Student: An isoleucine beside an acidic loop marks this site on a DUF2247 domain-containing protein from Bacilli.

The target is: MSKKYDFFEFSQAKIKWTWQELLFGMEDKIIGREDIINYATHILNEGILGFDLVLKVAIADEYEDILPYIHELINLETFEGNSIIQDKWRYVILKELHNKKSDYDNFNEKVEEIYADFDYPEDMAGFIGYMPSIDGKSMEESWQEYLNKAKENFKSI

The starting minibinder is: SKEEAEAMALALIPLAREIKRLLRTGEMTDAEAADELYDFLVPRLPDPEFEDDIERTHRLARDGRFDDAVIEAYLAFLLAAR

Backbone model:
Amino acid sequence: MSKKYDFFEFSQAKIKWTWQELLFGMEDKIIGREDIINYATHILNEGILGFDLVLKVAIADEYEDILPYIHELINLETFEGNSIIQDKWRYVILKELHNKKSDYDNFNEKVEEIYADFDYPEDMAGFIGYMPSIDGKSMEESWQEYLNKAKENFKSI
Amino acid sequence: SKEEAEAMALALIPLAREIKRLLRTGEMTDAEAADELYDFLVPRLPDPEFEDDIERTHRLARDGRFDDAVIEAYLAFLLAAR
């Protein structure tokens, strides 16, 4: 089964994820099972909470169900609201797409797909190709405003 | 060194995944799995004081008690590097 966003490459070393966030990403098809296993392998060197459960994920063979281990790991975490989880995924996806904007003739179509997939968030309106300009800002100015604000929002998480 | 211990621990993880797959399919016995991990671990031990613990773990794993706890113990021994 293919991932939702073909441009998106999950990087284990760049961003710290909670297990709640990883579960959402897998269920929403942003990432695959092997992305989660590779993440678990990578973080084992950091002295983590739930080491034995993370190890079980990392060494899972292709027939093993990792969902029970992920749910136990989530039980060790502080609750995180679904809107915060979705906003973090949307930011990470949009940031990577924007970094790759010169790679795609259909860049605007990809942005519009994300916009629809996340239920038309208001903070994207300034860089949606079929929308009128907002407050005279260029599309790139609206992109930078979004990216800078989202960066600050997720810097401390 | 710490970097060498971490690299060896990361090498253990894919080996452990493959051994678990072979155990599940019946292509490997508990004794063979235990011997494979032992042969990986012994030349890479950071501290010889763990030899008795490793021998005990190896015997238990060979006798049909191979499970994730064996892998966890071996990972802990590798990460004990100074």
């Amino acid at each position: 089964m293919s991932k939702k966003y073909d441009f998106f490459e999950f990087s284990q070393a760049k961003i710290k994820w909670t297990w709640q966030e990883l579960l959402f990403g897998m269920e929403d098809k942003i990432i695959g099972r092997e992305d989660i296993i590779n993440y678990a392998t990578h973080i084992l060197n950091e002295g983590i909470l739930g080491f034995d459960l993370v190890l079980k994920v990392a060494i899972a063979d292709e027939y093993e169900d990792i969902l029970p281990y992920i749910h136990e790991l989530i039980n060790l975490e502080t609750f995180e609201g679904n809107s915060i989880i979705q906003d973090k995924w949307r930011y990470v996806i949009l940031k990577e797409l924007h970094n790759k904007k010169s790679d795609y003739d259909n860049f605007n179509e990809k942005v519009e797909e994300i916009y629809a997939d996340f239920d038309y968030p208001e903070d994207m309106a300034g860089f949606i190709g079929y929308m009128p300009s907002i407050d005279g800002k260029s599309m790139e100015e609206s992109w930078q405003e979004y990216l800078n604000k989202a960066k600050e929002n997720f810097k401390s998480i | 060194s710490k970097e060498e211990a971490e690299a060896m621990a990361l090498a253990l993880i894919p080996l452990a995944r493959e051994i678990k797959r072979l155990l599940r399919t019946g292509e490997m016995t508990d004794a063979e799995a235990a011997d494979e991990l032992y042969d990986f671990l012994v030349p890479r031990l950071p501290d010889p004081e763990f030899e008795d613990d490793i021998e005990r773990t190896h015997r238990l794993a060979r006798d049909g008690r191979f499970d994730d706890a064996v892998i966890e113990a071996y990972l802990a021994f590798l990460l004990a590097a100074r």

How do they meet?

Tutor: Binder helices 1 and 4 lie against that isoleucine, target I59. All structures and outcomes here come from computation, not measurement. Each trial alters the best design so far, called the parent.

Student: What does R24->M do?

Tutor: Predicted affinity is lower, so the parent stays. On helix 1, arginine touches target Y63 and forms a salt bridge with target D61. Methionine keeps only the Y63 contact, suggesting that the charge matters.

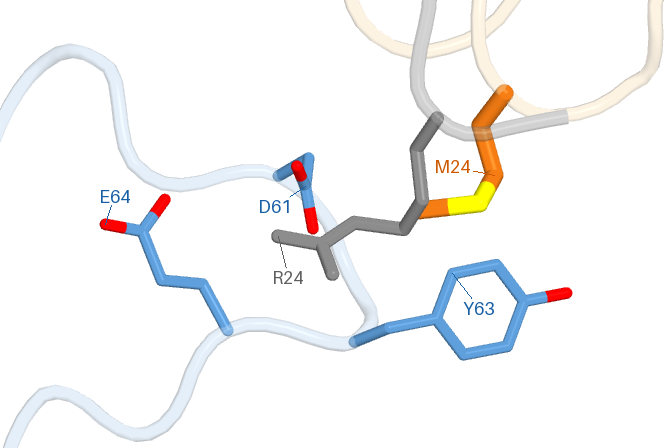
R24->M is shown near target D61, Y63 and E64, with the old side chain gray, the new orange and target residues blue. The close-ups each come from a single predicted structure, whose polar contacts are dashed; some don't hold up in repeat predictions, and the text doesn't count them.

Student: And M8->G?

Tutor: It is predicted to be tolerated, but is not kept. Neither residue at this helix 1 position steadily touches the target.

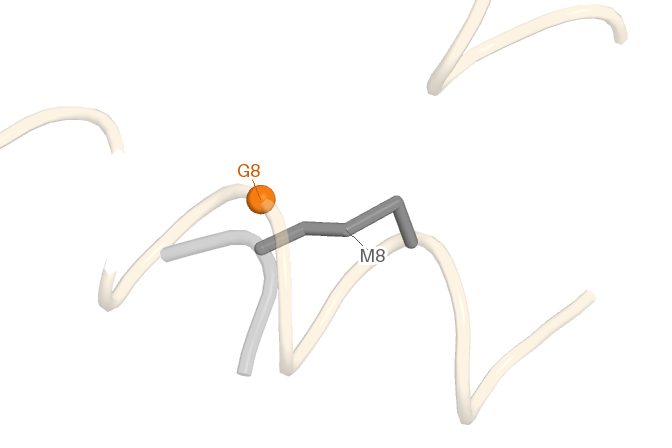
M8->G has no target residue close enough to draw.

Student: What about A5->N + H58->Y + E72->K?

Tutor: The modelled interface improves, making this the parent. On helix 4, lysine keeps glutamate's contact with target L55 and adds a salt bridge to target D52, although binder L75 leaves target F51. The other positions make no steady contact. The bridge may help, but no replacement is tested alone.

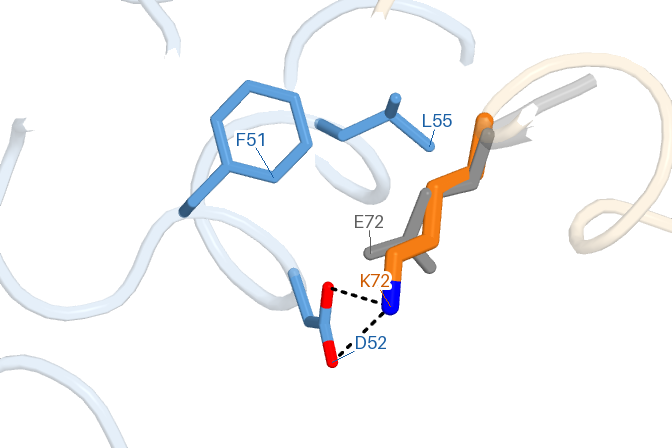
E72->K is shown with target F51, D52 and L55.

Student: And the binder's D52->A?

Tutor: Predicted affinity is essentially unchanged, and the parent stays. Neither side chain engages the target from helix 3.

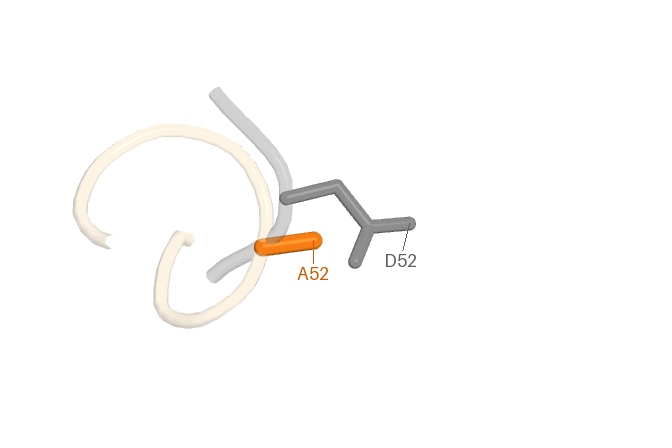
Binder D52->A appears without nearby target residues.

Student: How does L78->E fare?

Tutor: It is predicted to strengthen binding and is carried forward. Leucine on helix 4 has no steady contact, while glutamate only grazes target L44 and N45. The binder shifts, bringing its A16 and D67 against target I59, while its L10, R21 and D68 lose contacts. The gain may reflect this repositioning, since glutamate's own contacts explain little.

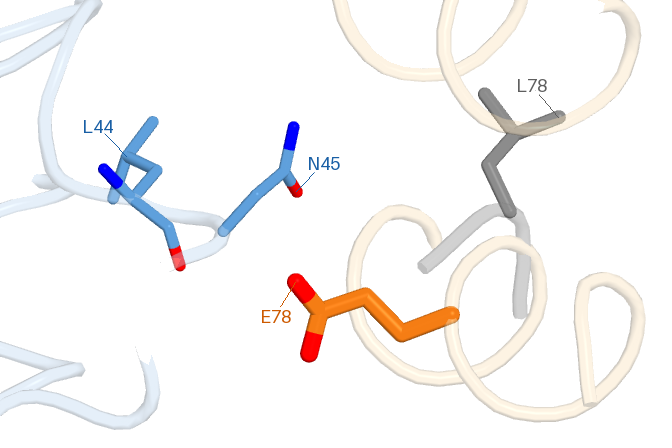
L78->E is shown with target L44 and N45.

Student: What about Y74->T?

Tutor: The modelled interface deteriorates, so tyrosine stays. From helix 4, it rests against target L44, F51 and L55 and hydrogen-bonds to N45. Threonine retains only F51 and L55, and is probably too short to span this largely hydrophobic patch.

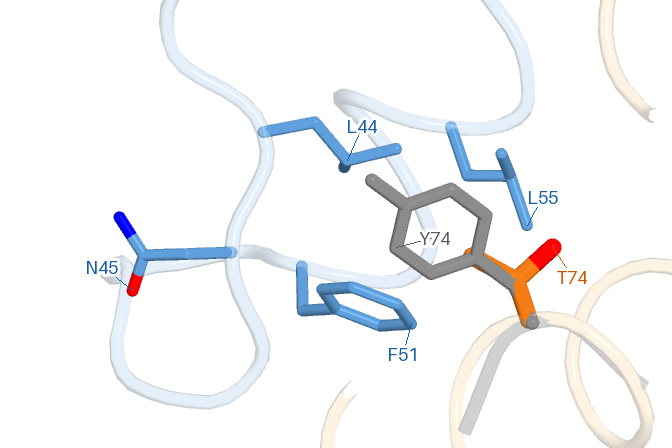
Y74->T is shown with target L44, N45, F51 and L55.

Student: And P14->Y + V42->A + R59->E + K72->E?

Tutor: The combination is predicted to be advantageous and becomes the parent. None of these positions steadily contacts the target before or after; binder K72 has already lost its bridge. Elsewhere, binder R17 exchanges a salt bridge with target E34 for hydrogen bonds to T41 and the A58 backbone, and escapes the like charge of target R33. Removing proline might regularize helix 1, but the credit cannot be assigned.

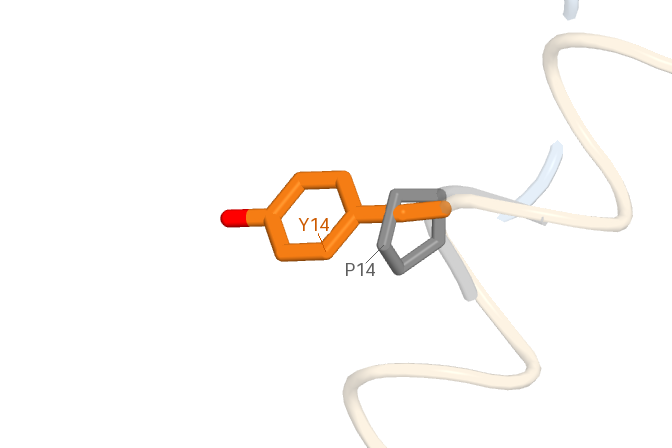
P14->Y has no target residue close enough to draw.

Student: What happens with R17->Y + K20->H + R24->Y + D67->V?

Tutor: Predicted affinity is far lower, and the parent stays. In the parent, binder K20 hydrogen-bonds to the target's I59 backbone and pairs with E64, while binder D67 touches target K56 and I59. The variant cannot be placed reliably, so its contacts are unknown. Stripping positive charge from binder positions 17, 20 and 24 plausibly spoils the match with the acidic loop.

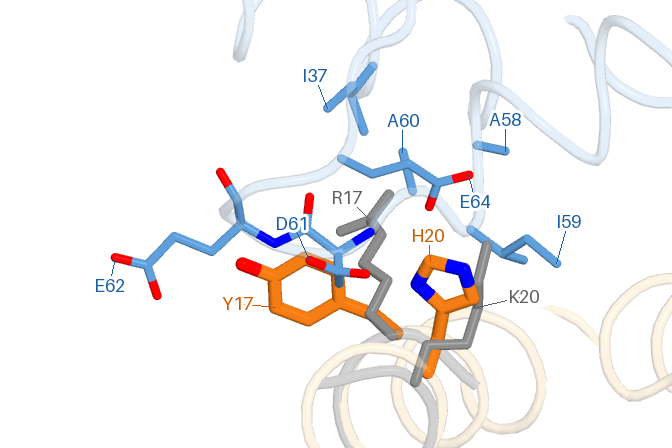
K20->H and R17->Y are laid onto the parent's pose near target I37 and the stretch including I59, D61 and E64.

Student: And I13->H + R17->V + V70->I + R82->L?

Tutor: This is predicted to be severely damaging and is dropped. In the parent, binder I13 nestles against target T41, A58 and I59, binder V70 touches I59, and the terminal R82 pairs with target E46. No dependable arrangement emerges for the variant. Histidine is more polar than isoleucine, and neither valine nor leucine can supply arginine's polar bonds, so several losses may combine.

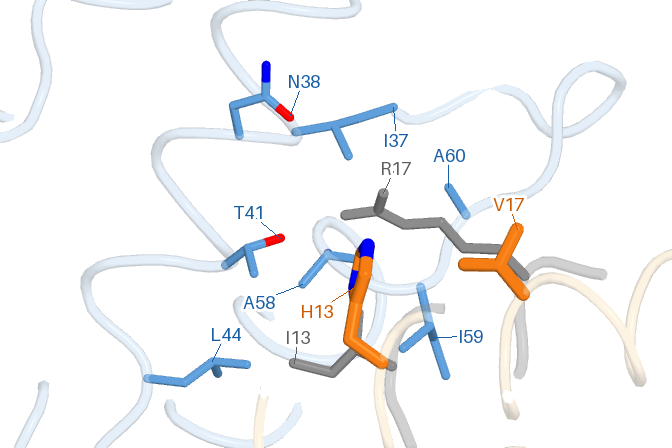
R17->V and I13->H appear with target residues including T41, A58 and I59.

Student: What about I13->M + R17->E + D67->N?

Tutor: It is predicted to weaken binding greatly, so the parent stands. The original residues all touch target I59, but their replacements' contacts are uncertain. Glutamate cannot donate hydrogen bonds as arginine does, which is one possible cause.

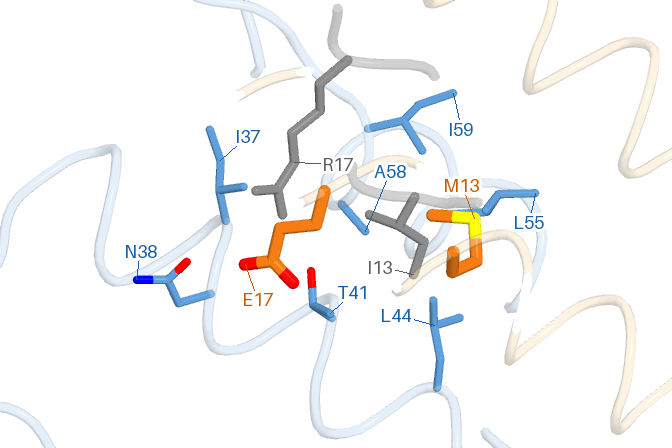
I13->M and R17->E appear with target residues including T41, A58 and I59.

Student: And R17->E + I71->V + Y74->I?

Tutor: The modelled interface deteriorates sharply, and the variant is discarded. Its placement is unresolved. Besides reversing R17's charge, it shrinks binder I71, which lies against target D52 and L55, and removes Y74's ring and its hydrogen bond, now to the target's L44 backbone. Both contacting helices may suffer.

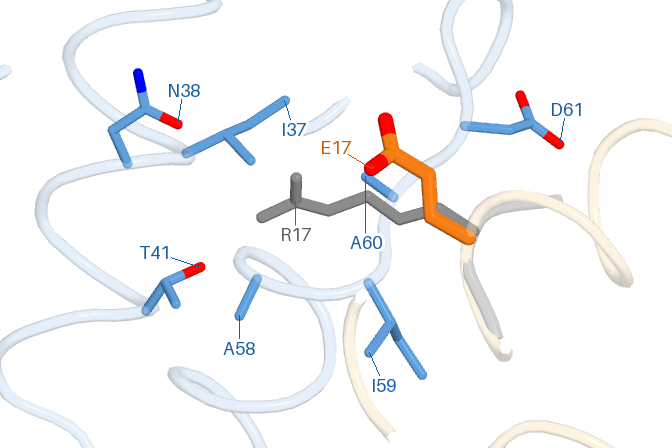
R17->E appears with target residues including T41, A58, I59 and D61.

Student: What does L79->R do?

Tutor: Predicted affinity stays about level, and leucine remains. Although on helix 4, this position makes no lasting target contact with either side chain.

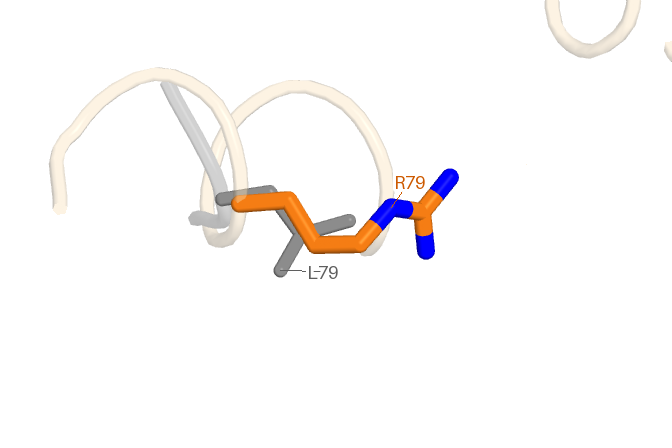
L79->R appears without nearby target residues.

Student: How about K20->Y + R24->Y + I71->W + L75->F?

Tutor: It is predicted to diminish binding greatly and is not kept. The parent's K20 and R24 pair with target E64 and D61, while its I71 and L75 meet target L55 and F51. The variant has no trustworthy pose. Aromatic rings cannot replace those salt bridges, and the added bulk may crowd helix 4's contacts.

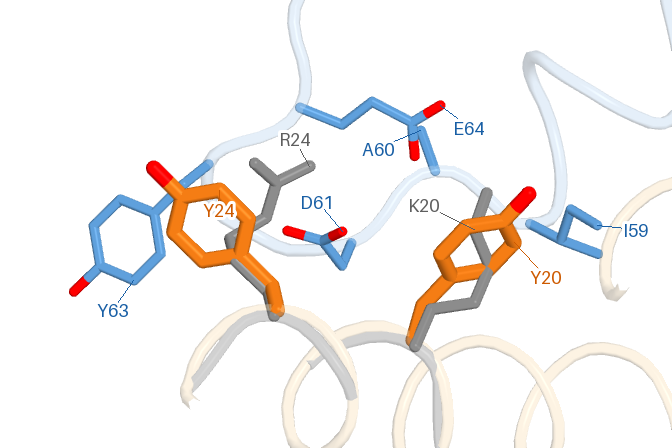
K20->Y and R24->Y are laid onto the parent's pose beside target I59, A60, D61, Y63 and E64.

Student: And A7->R + P46->S + L75->R?

Tutor: These are predicted to be tolerated, without displacing the parent. Binder positions 7 and 46 stay out of steady contact. R75 keeps leucine's contact with target F51 and adds a salt bridge to target D52, so an extra bridge does not guarantee a gain.

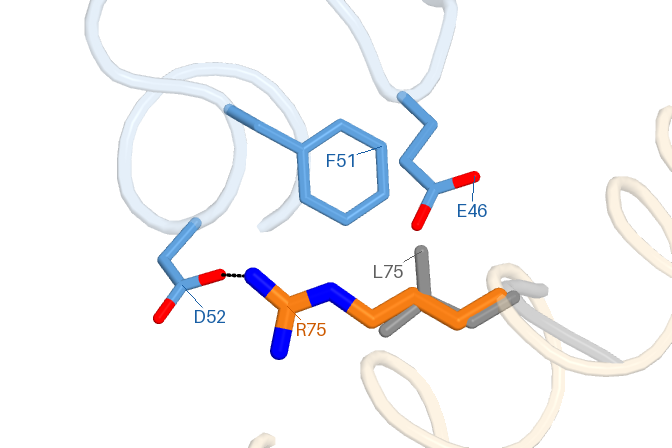
L75->R is shown with target E46, F51 and D52.

Student: What about L10->K + V70->E + L75->P + E78->S?

Tutor: Predicted affinity is lower, so the parent stays. Binder position 10 loses its faint touch on target T41. E70 still meets target I59, P75 touches target E46 as well as F51, and S78 replaces a like-charge encounter with E46 by a hydrogen bond. Binder Y74 loses its bond to the target backbone. A charge against isoleucine and a proline within helix 4 may outweigh any benefit from serine.

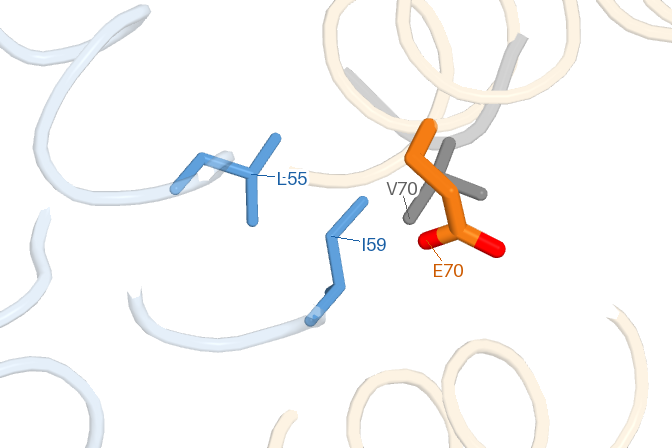
V70->E is shown with target L55 and I59.

Student: And E51->R?

Tutor: Predicted binding hardly changes, and the replacement is not adopted. Neither charge at this helix 3 position has a steady partner on the target.

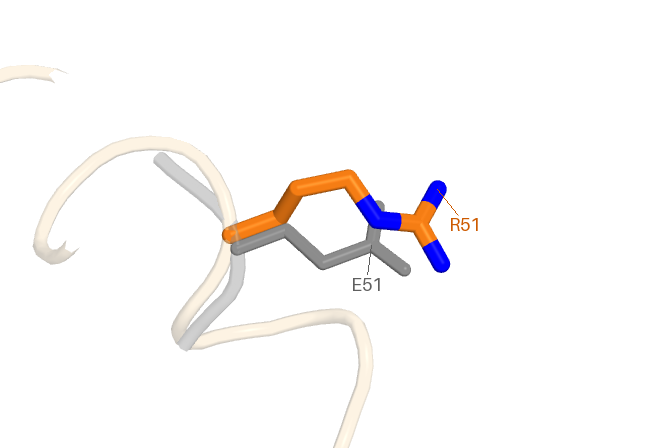
E51->R has no target residue close enough to draw.

Student: Which design is best overall?

Tutor: The one carrying A5->N + P14->Y + V42->A + H58->Y + R59->E + L78->E, with position 72 back to glutamate. Its predicted affinity is far higher than the starting design's, and its interface is modelled with confidence.

Its sequence is: SKEENEAMALALIYLAREIKRLLRTGEMTDAEAADELYDFLAPRLPDPEFEDDIERTYELARDGRFDDAVIEAYLAFELAAR

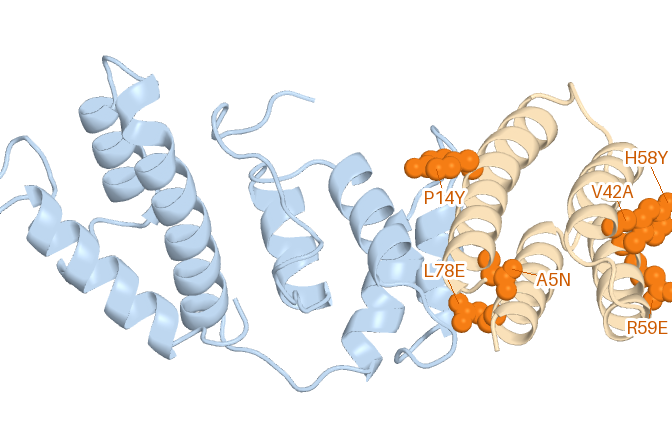
The final complex shows the target in pale blue, the binder in pale orange and side chains differing from the start as orange spheres.

Student: What does this target want from a binder?

Tutor: The predictions favor nonpolar side chains at binder I13, A16 and V70 around target I59, with I71 and a large aromatic Y74 covering the patch around target L55. On helix 1, they favor hydrogen-bond donation from R17 and positive K20 and R24 facing target E64 and D61. Glutamate is preferred to leucine at binder position 78, perhaps through the overall pose.

Single replacements support R24, Y74 and E78; the rest is inferred from contacts and combined replacements. The predictions argue against neutralizing helix 1's basic residues or shrinking Y74 and, less certainly, against charge at position 70 or proline in helix 4.